The target is a glutaredoxin domain-containing protein from Bacillales.

Target sequence: MNKQVIVYSAQGCNECNMVKQMLTQEGIPFEVRDVLANPEYQQEVEKFGFMGIPVTVVEDQAVKGFNPDELKKLVELARN

Starting nanobody, numbered sequentially rather than by an antibody scheme: EVQLVESGGGLVQAGGSLRLSCVASGITLENYGIAWYRQPPGNERDWVATILFTKLKYADSVKGRFTVSRDNAKNTLYLQMNSLEPEDTATYYCWDEMNKIWGQGTLVTVSS

Backbone model:
């Protein structure tokens, strides 16, 4: 069973869509957290130290932006 | 390619106002935290203000005088500067922390 994967995202965010597409192609379920509709999710992104979206999180590890190599490391973490 | 281009600088008398613009290309500004910095002649760049999503923060030295706003349709960040003082003289830059991109800057000179 995969670990929880969270994608901080917003409508109209092309890089966010690329992350979601990659996770879908990898067969990884994920929760979307819309930061423009929900101020509490903005605070969560700030807690990781990032100044924008997308941010993809598994446990205490986070990847900023669309970075395929780093995202593949998160996918591997989620599968274990 | 991500680019930030500032404009609107110039010479203004103390007590006056000026509005700076930062136009972005290659990113959607609303998705990124963008900051204004300023560099007085012969000094380091100092943080002025930041907008991240809907949250605004200001340096104590500019609170109440400077206002940041964003026009998402124009992909442009603004810095409205009121009650300008000679100490506000600097080159003003916008900064994208996520992508590590500086604009080229726009010079503001406040005369006494």
């Amino acid at each position: 069973m995969n670990k929880q994967v969270i994608v901080y995202s917003a409508q109209g965010c092309n890089e966010c869509n690329m992350v979601k597409q990659m996770l879908t192609q990898e067969g990884i379920p994920f929760e979307v957290r819309d930061v423009l509709a929900n101020p509490e999710y903005q605070q969560e992104v700030e807690k990781f130290g990032f100044m924008g979206i997308p941010v993809t999180v598994v446990e205490d590890q986070a990847v900023k932006g669309f970075n395929p190599d780093e995202l593949k490391k998160l996918v591997e973490l989620a599968r274990n | 390619e991500v680019q930030l281009v500032e404009s609107g600088g110039g010479l203004v008398q103390a007590g006056g106002s000026l509005r700076l613009s930062c136009v972005a290309s290659g990113i959607t500004l609303e998705n990124y935290g963008i900051a204004w910095y300023r560099q007085p002649p012969g000094n380091e760049r100092d943080w002025v203000a930041t907008i991240l999503f809907t949250k605004l923060k200001y340096a104590d030295s500019v609170k109440g005088r400077f206002t940041v706003s964003r026009d998402n349709a124009k992909n442009t960040l603004y810095l409205q500067m009121n009650s300008l003082e000679p100490e506000d003289t600097a080159t003003y830059y916008c900064w994208d922390e996520m992508n590590k991109i500086w604009g080229q800057g726009t010079l503001v000179t406040v005369s006494s």

All structures and binding outcomes here are computed predictions, not experimental measurements.

The first mutant, E97W in CDR3, ranks lower than the starting design, which serves as the reference until a mutant outranks it. Binder E97 lies against target M51. With tryptophan there, the nanobody cannot be placed reliably on the target, so there are no new contacts to explain the drop.

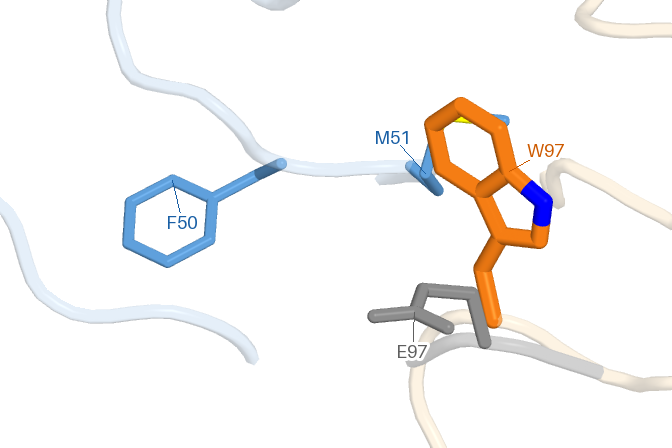
E97W laid onto the reference pose near target F50 and M51, with the old side chain in gray, the new one in orange and target residues in blue. These views use one predicted model apiece and draw its polar contacts as dashes; the text goes by what most predictions agree on, which may be fewer bonds.

M98Q, also in CDR3, ranks lower than the reference. Binder M98 rests against target M51, G52 and K64, and its backbone hydrogen-bonds to K64. Glutamine is similar in length but polar, which may suit this largely nonpolar patch less well, though the mutant's pose is too uncertain to tell.

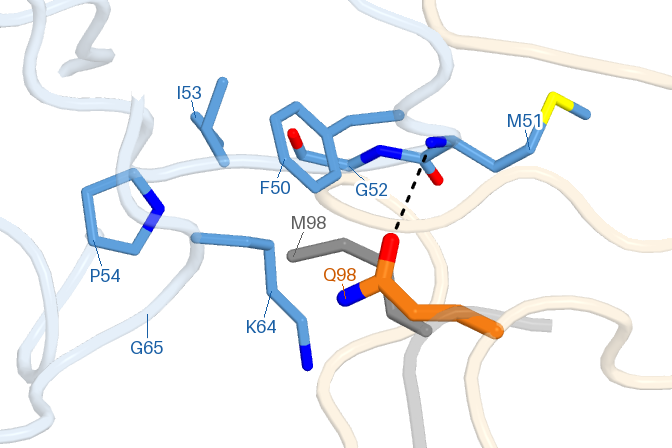
M98Q with target F50 through P54, K64 and G65.

With K55L in CDR2, the design ranks lower. Binder K55 lies along target E46 and forms a salt bridge with it. Leucine cannot pair with that negative charge, a plausible cause of the drop, but the mutant yields no dependable structure.

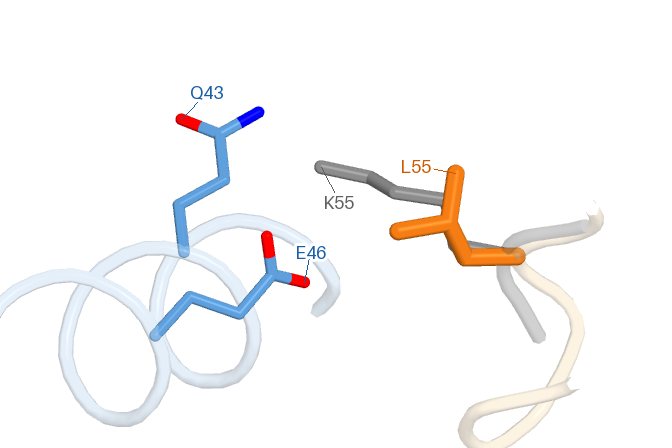
K55L laid onto the reference pose, beside target Q43 and E46.

N31F in CDR1 ranks higher and becomes the reference. The asparagine touches target C13 and I53, with a backbone-to-backbone hydrogen bond to I53. Phenylalanine keeps all of this and also reaches target A10, G12 and L36. The gain probably comes from covering more nonpolar surface on these loops while the backbone stays paired.

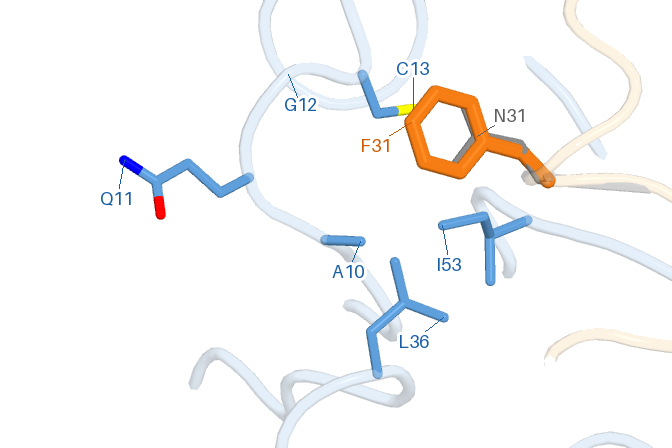
N31F among target A10, G12, C13, L36 and I53.

L52Y in CDR2 leaves the ranking about the same, and the reference keeps its leucine. Binder L52 contacts target E46 and M51, while tyrosine also lies against Q42 and hydrogen-bonds to its backbone. Elsewhere, binder E30 and F31 lose target L36, and binder F53 loses target G52, so gains and losses may cancel.

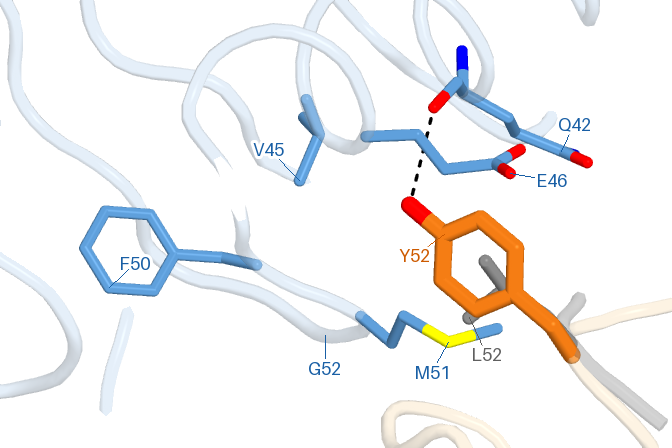
L52Y with target Q42, E46 and M51.

The double mutant T28I and M98F ranks far higher, and both mutations enter the reference. In CDR1, T28 has no stable contact and I28 only grazes target G12. In CDR3, F98 retains the methionine's contacts and backbone hydrogen bond while extending to target I53, P54 and G65. The improvement comes even though binder Y32 loses its hydrogen bond to target E15 and binder K100 now sits near target K64, another positive charge. The ring's broader packing is the likelier cause, but the two mutations are not tested separately.

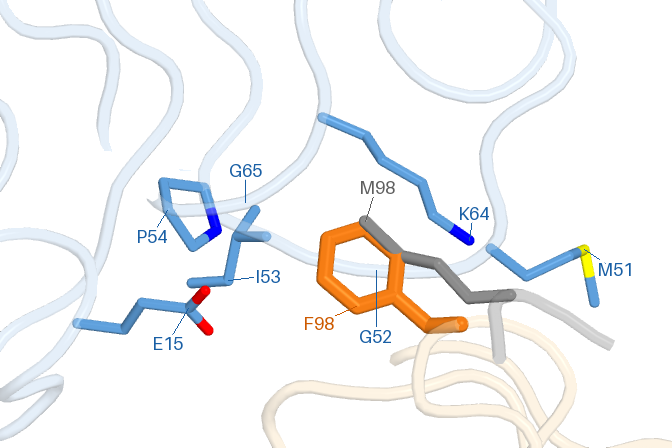
M98F with target E15, M51 through P54, K64 and G65.

F98I ranks far lower than the reference. The phenylalanine spans target M51 through P54 as well as K64 and G65, whereas the isoleucine mutant has no reliable placement. Hydrophobicity alone appears insufficient here, perhaps because a shorter, branched side chain cannot cover the surface that a flat ring does.

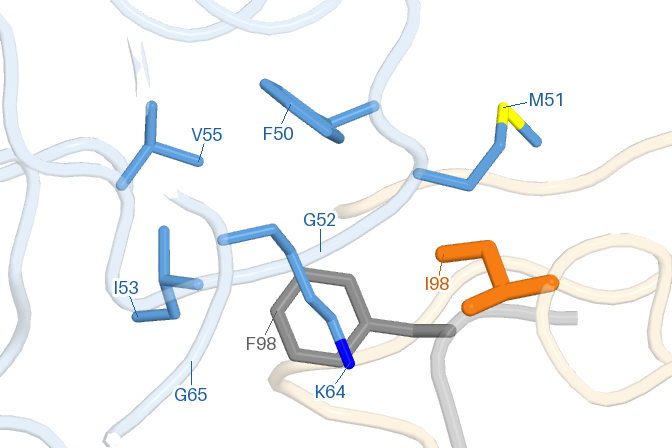
F98I near target F50 through I53, V55, K64 and G65.

The F31V mutant ranks about level with the reference, so F31 stays. Valine keeps target L36 and I53 and adds V35, but gives up A10, G12, C13 and the backbone hydrogen bond to I53. Its neighbours adjust: binder I28 settles against target G12, and binder Y32 contacts target G52 and hydrogen-bonds to the I53 backbone. In CDR2, F53 loses target G52 and I53, and binder T54 loses its hydrogen bond to target Q42. A smaller hydrophobic residue seems workable at position 31, possibly because the rest of CDR1 compensates.

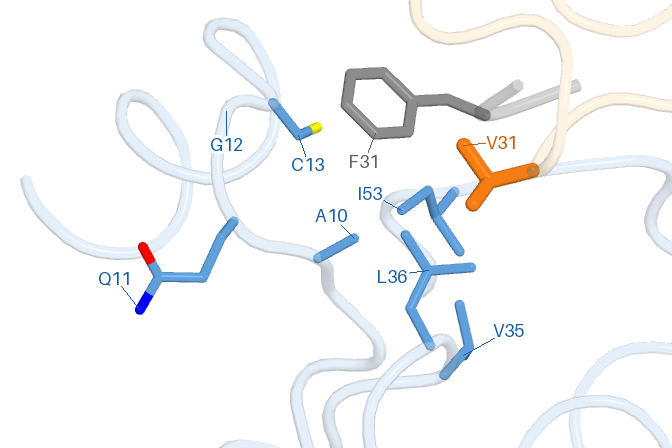
F31V among target A10 through C13, V35, L36 and I53.

L52Y, now made alongside I28 and F98, ranks higher and joins the reference. As before, tyrosine keeps the leucine's contacts with target E46 and M51 and adds both packing against Q42 and a hydrogen bond to its backbone. This time binder E30 holds on to target L36, binder Y32 gains target G52, and binder F98 gains target F50 and V55. Against that, binder F31 loses target L36 and binder F53 loses target G52 and I53. Since the tyrosine's own contacts match in both backgrounds, its benefit seems to depend on how the surrounding interface accommodates it.

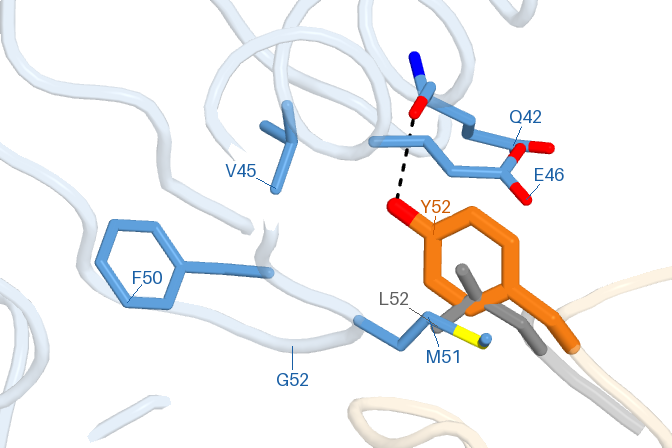
L52Y beside target Q42, V45, E46 and M51.

Y52T ranks lower than this new reference. Threonine still touches target M51 and forms a hydrogen bond to E46, but it does not reach Q42. Binder K55 loses its salt bridge to target E46. Binder F53 trades target L36 for G52 and a backbone hydrogen bond to E46, while binder F31 regains target L36. These additions apparently fail to make up for the tyrosine's packing along the target helix and the lost charge pair.

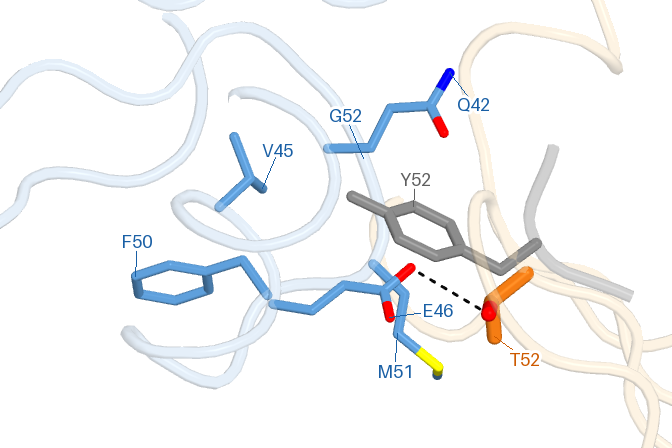
Y52T with target Q42, V45, E46 and M51.

Together, F31T and Y52T rank lower. Binder T31 contacts target V35, L36 and I53, as valine did, without the phenylalanine's reach to A10, G12 and C13 or its backbone hydrogen bond. Binder T52 again hydrogen-bonds to target E46 and misses Q42, and the salt bridge from binder K55 is again absent. Because Y52T ranks lower by itself, the effect of F31T remains unclear.

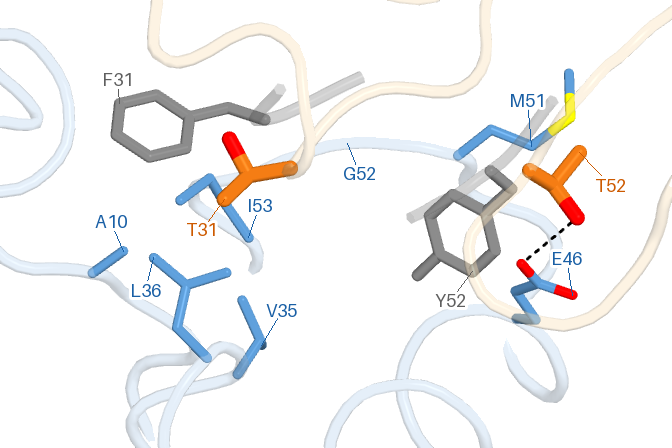
F31T and Y52T with target A10, V35, L36, E46, M51 and I53.

Combining F53S in CDR2 with F98Y gives a mutant that ranks lower. Binder F53 covers target V35, L36 and Q42, whereas serine reaches only Q42, to which it hydrogen-bonds. Binder Y98 stays against target M51, G52, I53 and K64 and adds hydrogen bonds to the nearby target backbone. Meanwhile, binder F31 and Y52 lose their hydrogen bonds to the backbones of target I53 and Q42, respectively. Removing the ring from the nonpolar V35 and L36 patch of the target is a plausible cost, although this pair alone cannot assign the blame.

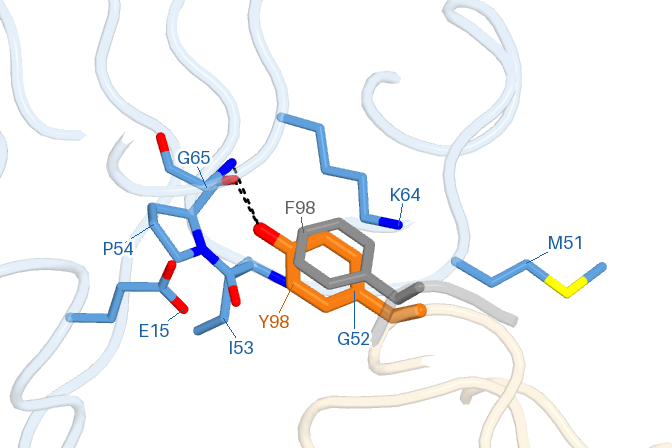
F98Y with target E15, M51 through P54, K64 and G65.

On its own, F98Y ranks about the same as the reference, which retains F98. Tyrosine gives up packing against target F50, V55 and G65 but hydrogen-bonds to the backbones of I53, P54 and G65. Binder K100 also no longer sits close to target K64. The hydroxyl seems to find enough partners to offset the lost packing. This even result points to F53S as the likely liability in the preceding pair.

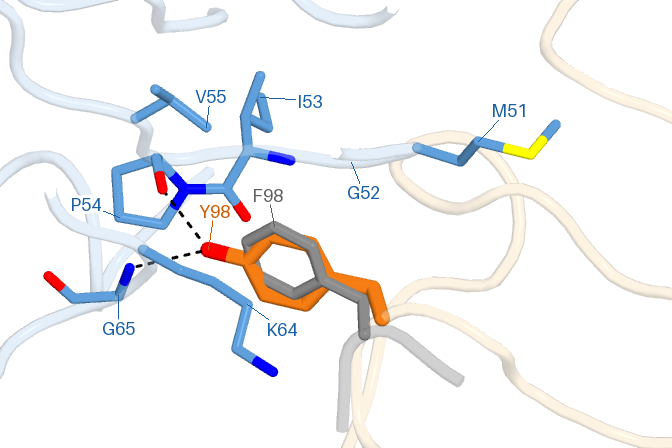
F98Y beside target M51 through V55, K64 and G65.

With F98V, the design ranks far lower. The phenylalanine reaches target F50 through I53, V55, K64 and G65, while the valine mutant's position on the target is too uncertain to describe. As with isoleucine, a small branched side chain probably leaves much of this site unfilled.

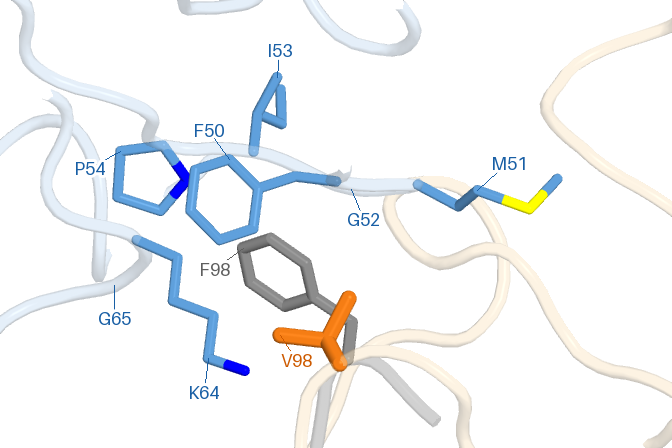
F98V near target F50 through P54, K64 and G65.

The mutant carrying G33S in CDR1 and K100T in CDR3 ranks far lower. Serine preserves the glycine's backbone hydrogen bond to target M51 and adds packing there, while threonine removes the like charge near target K64 and makes no lasting contact. Binder F31 regains target L36, but binder Y32 loses target G52 and binder Y52 no longer rests against target Q42. These modest shifts do not explain so large a drop. A side chain at position 33 might crowd the paired backbones, but either mutation could be responsible.

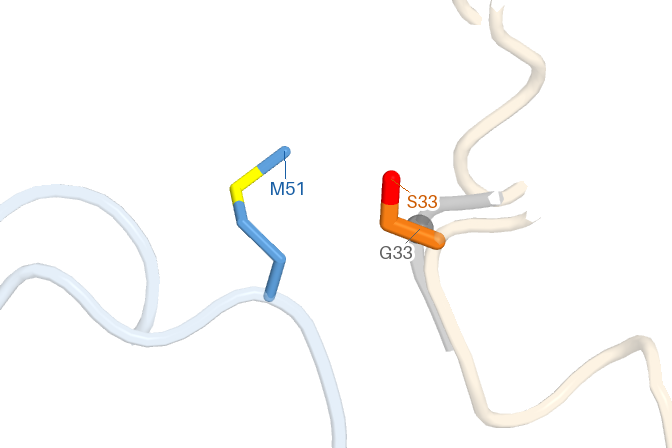
G33S next to target M51.

F98N ranks far lower than the reference. Asparagine keeps the backbone hydrogen bond to target K64, but of the surface the ring covered it touches only M51. Binder E30 and Y32 lose target L36 and G52, respectively. Binder Y32 recovers its hydrogen bond to target E15 and binder K100 is clear of target K64, yet neither change rescues the design. This suggests that position 98 contributes largely through broad side-chain packing.

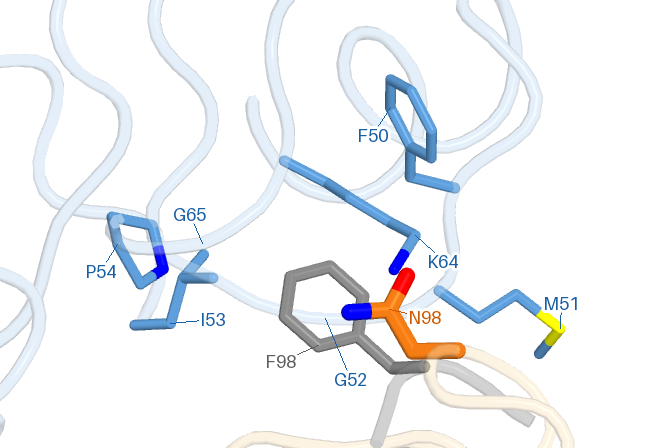
F98N with target F50 through P54, K64 and G65.

The best design overall carries T28I, N31F, L52Y and M98F. It ranks far higher than the starting nanobody, and its interface is predicted with confidence.

Final sequence: EVQLVESGGGLVQAGGSLRLSCVASGIILEFYGIAWYRQPPGNERDWVATIYFTKLKYADSVKGRFTVSRDNAKNTLYLQMNSLEPEDTATYYCWDEFNKIWGQGTLVTVSS

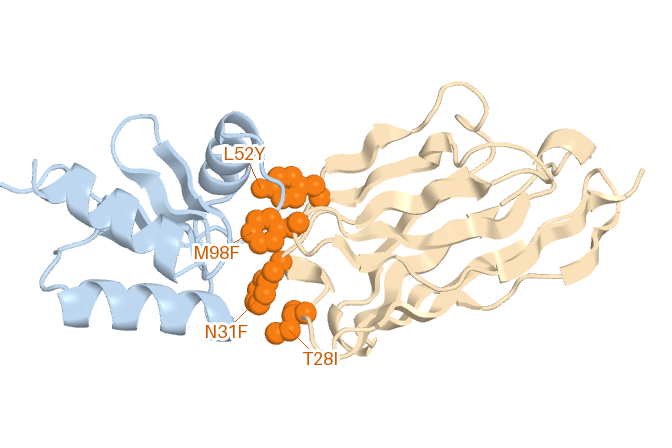
The final complex, with the target in pale blue, the binder in pale orange and the side chains that differ from the start as orange spheres.

Above all, the predictions favor an aromatic ring at binder position 98, lying across the target's M51 to I53 loop and reaching K64 and G65. Phenylalanine and tyrosine do about equally well. Binder position 31 favors a hydrophobic side chain near target I53, with valine about matching phenylalanine. At binder position 52, tyrosine reaches target Q42 and outranks leucine once I28 and F98 are present. The results also support keeping binder F53 against target V35 and L36, binder K55 paired with target E46, and a close backbone pairing between binder G33 and target M51. The contribution of binder I28 is unresolved.

In the binder, the predictions disfavor branched aliphatic or amide side chains at 98, threonine at 52, leucine at 55, tryptophan at 97, G33S combined with K100T, and probably serine at 53. Overall, they favor broad nonpolar packing against the target's loops, with hydrogen bonds that accompany that packing rather than replace it.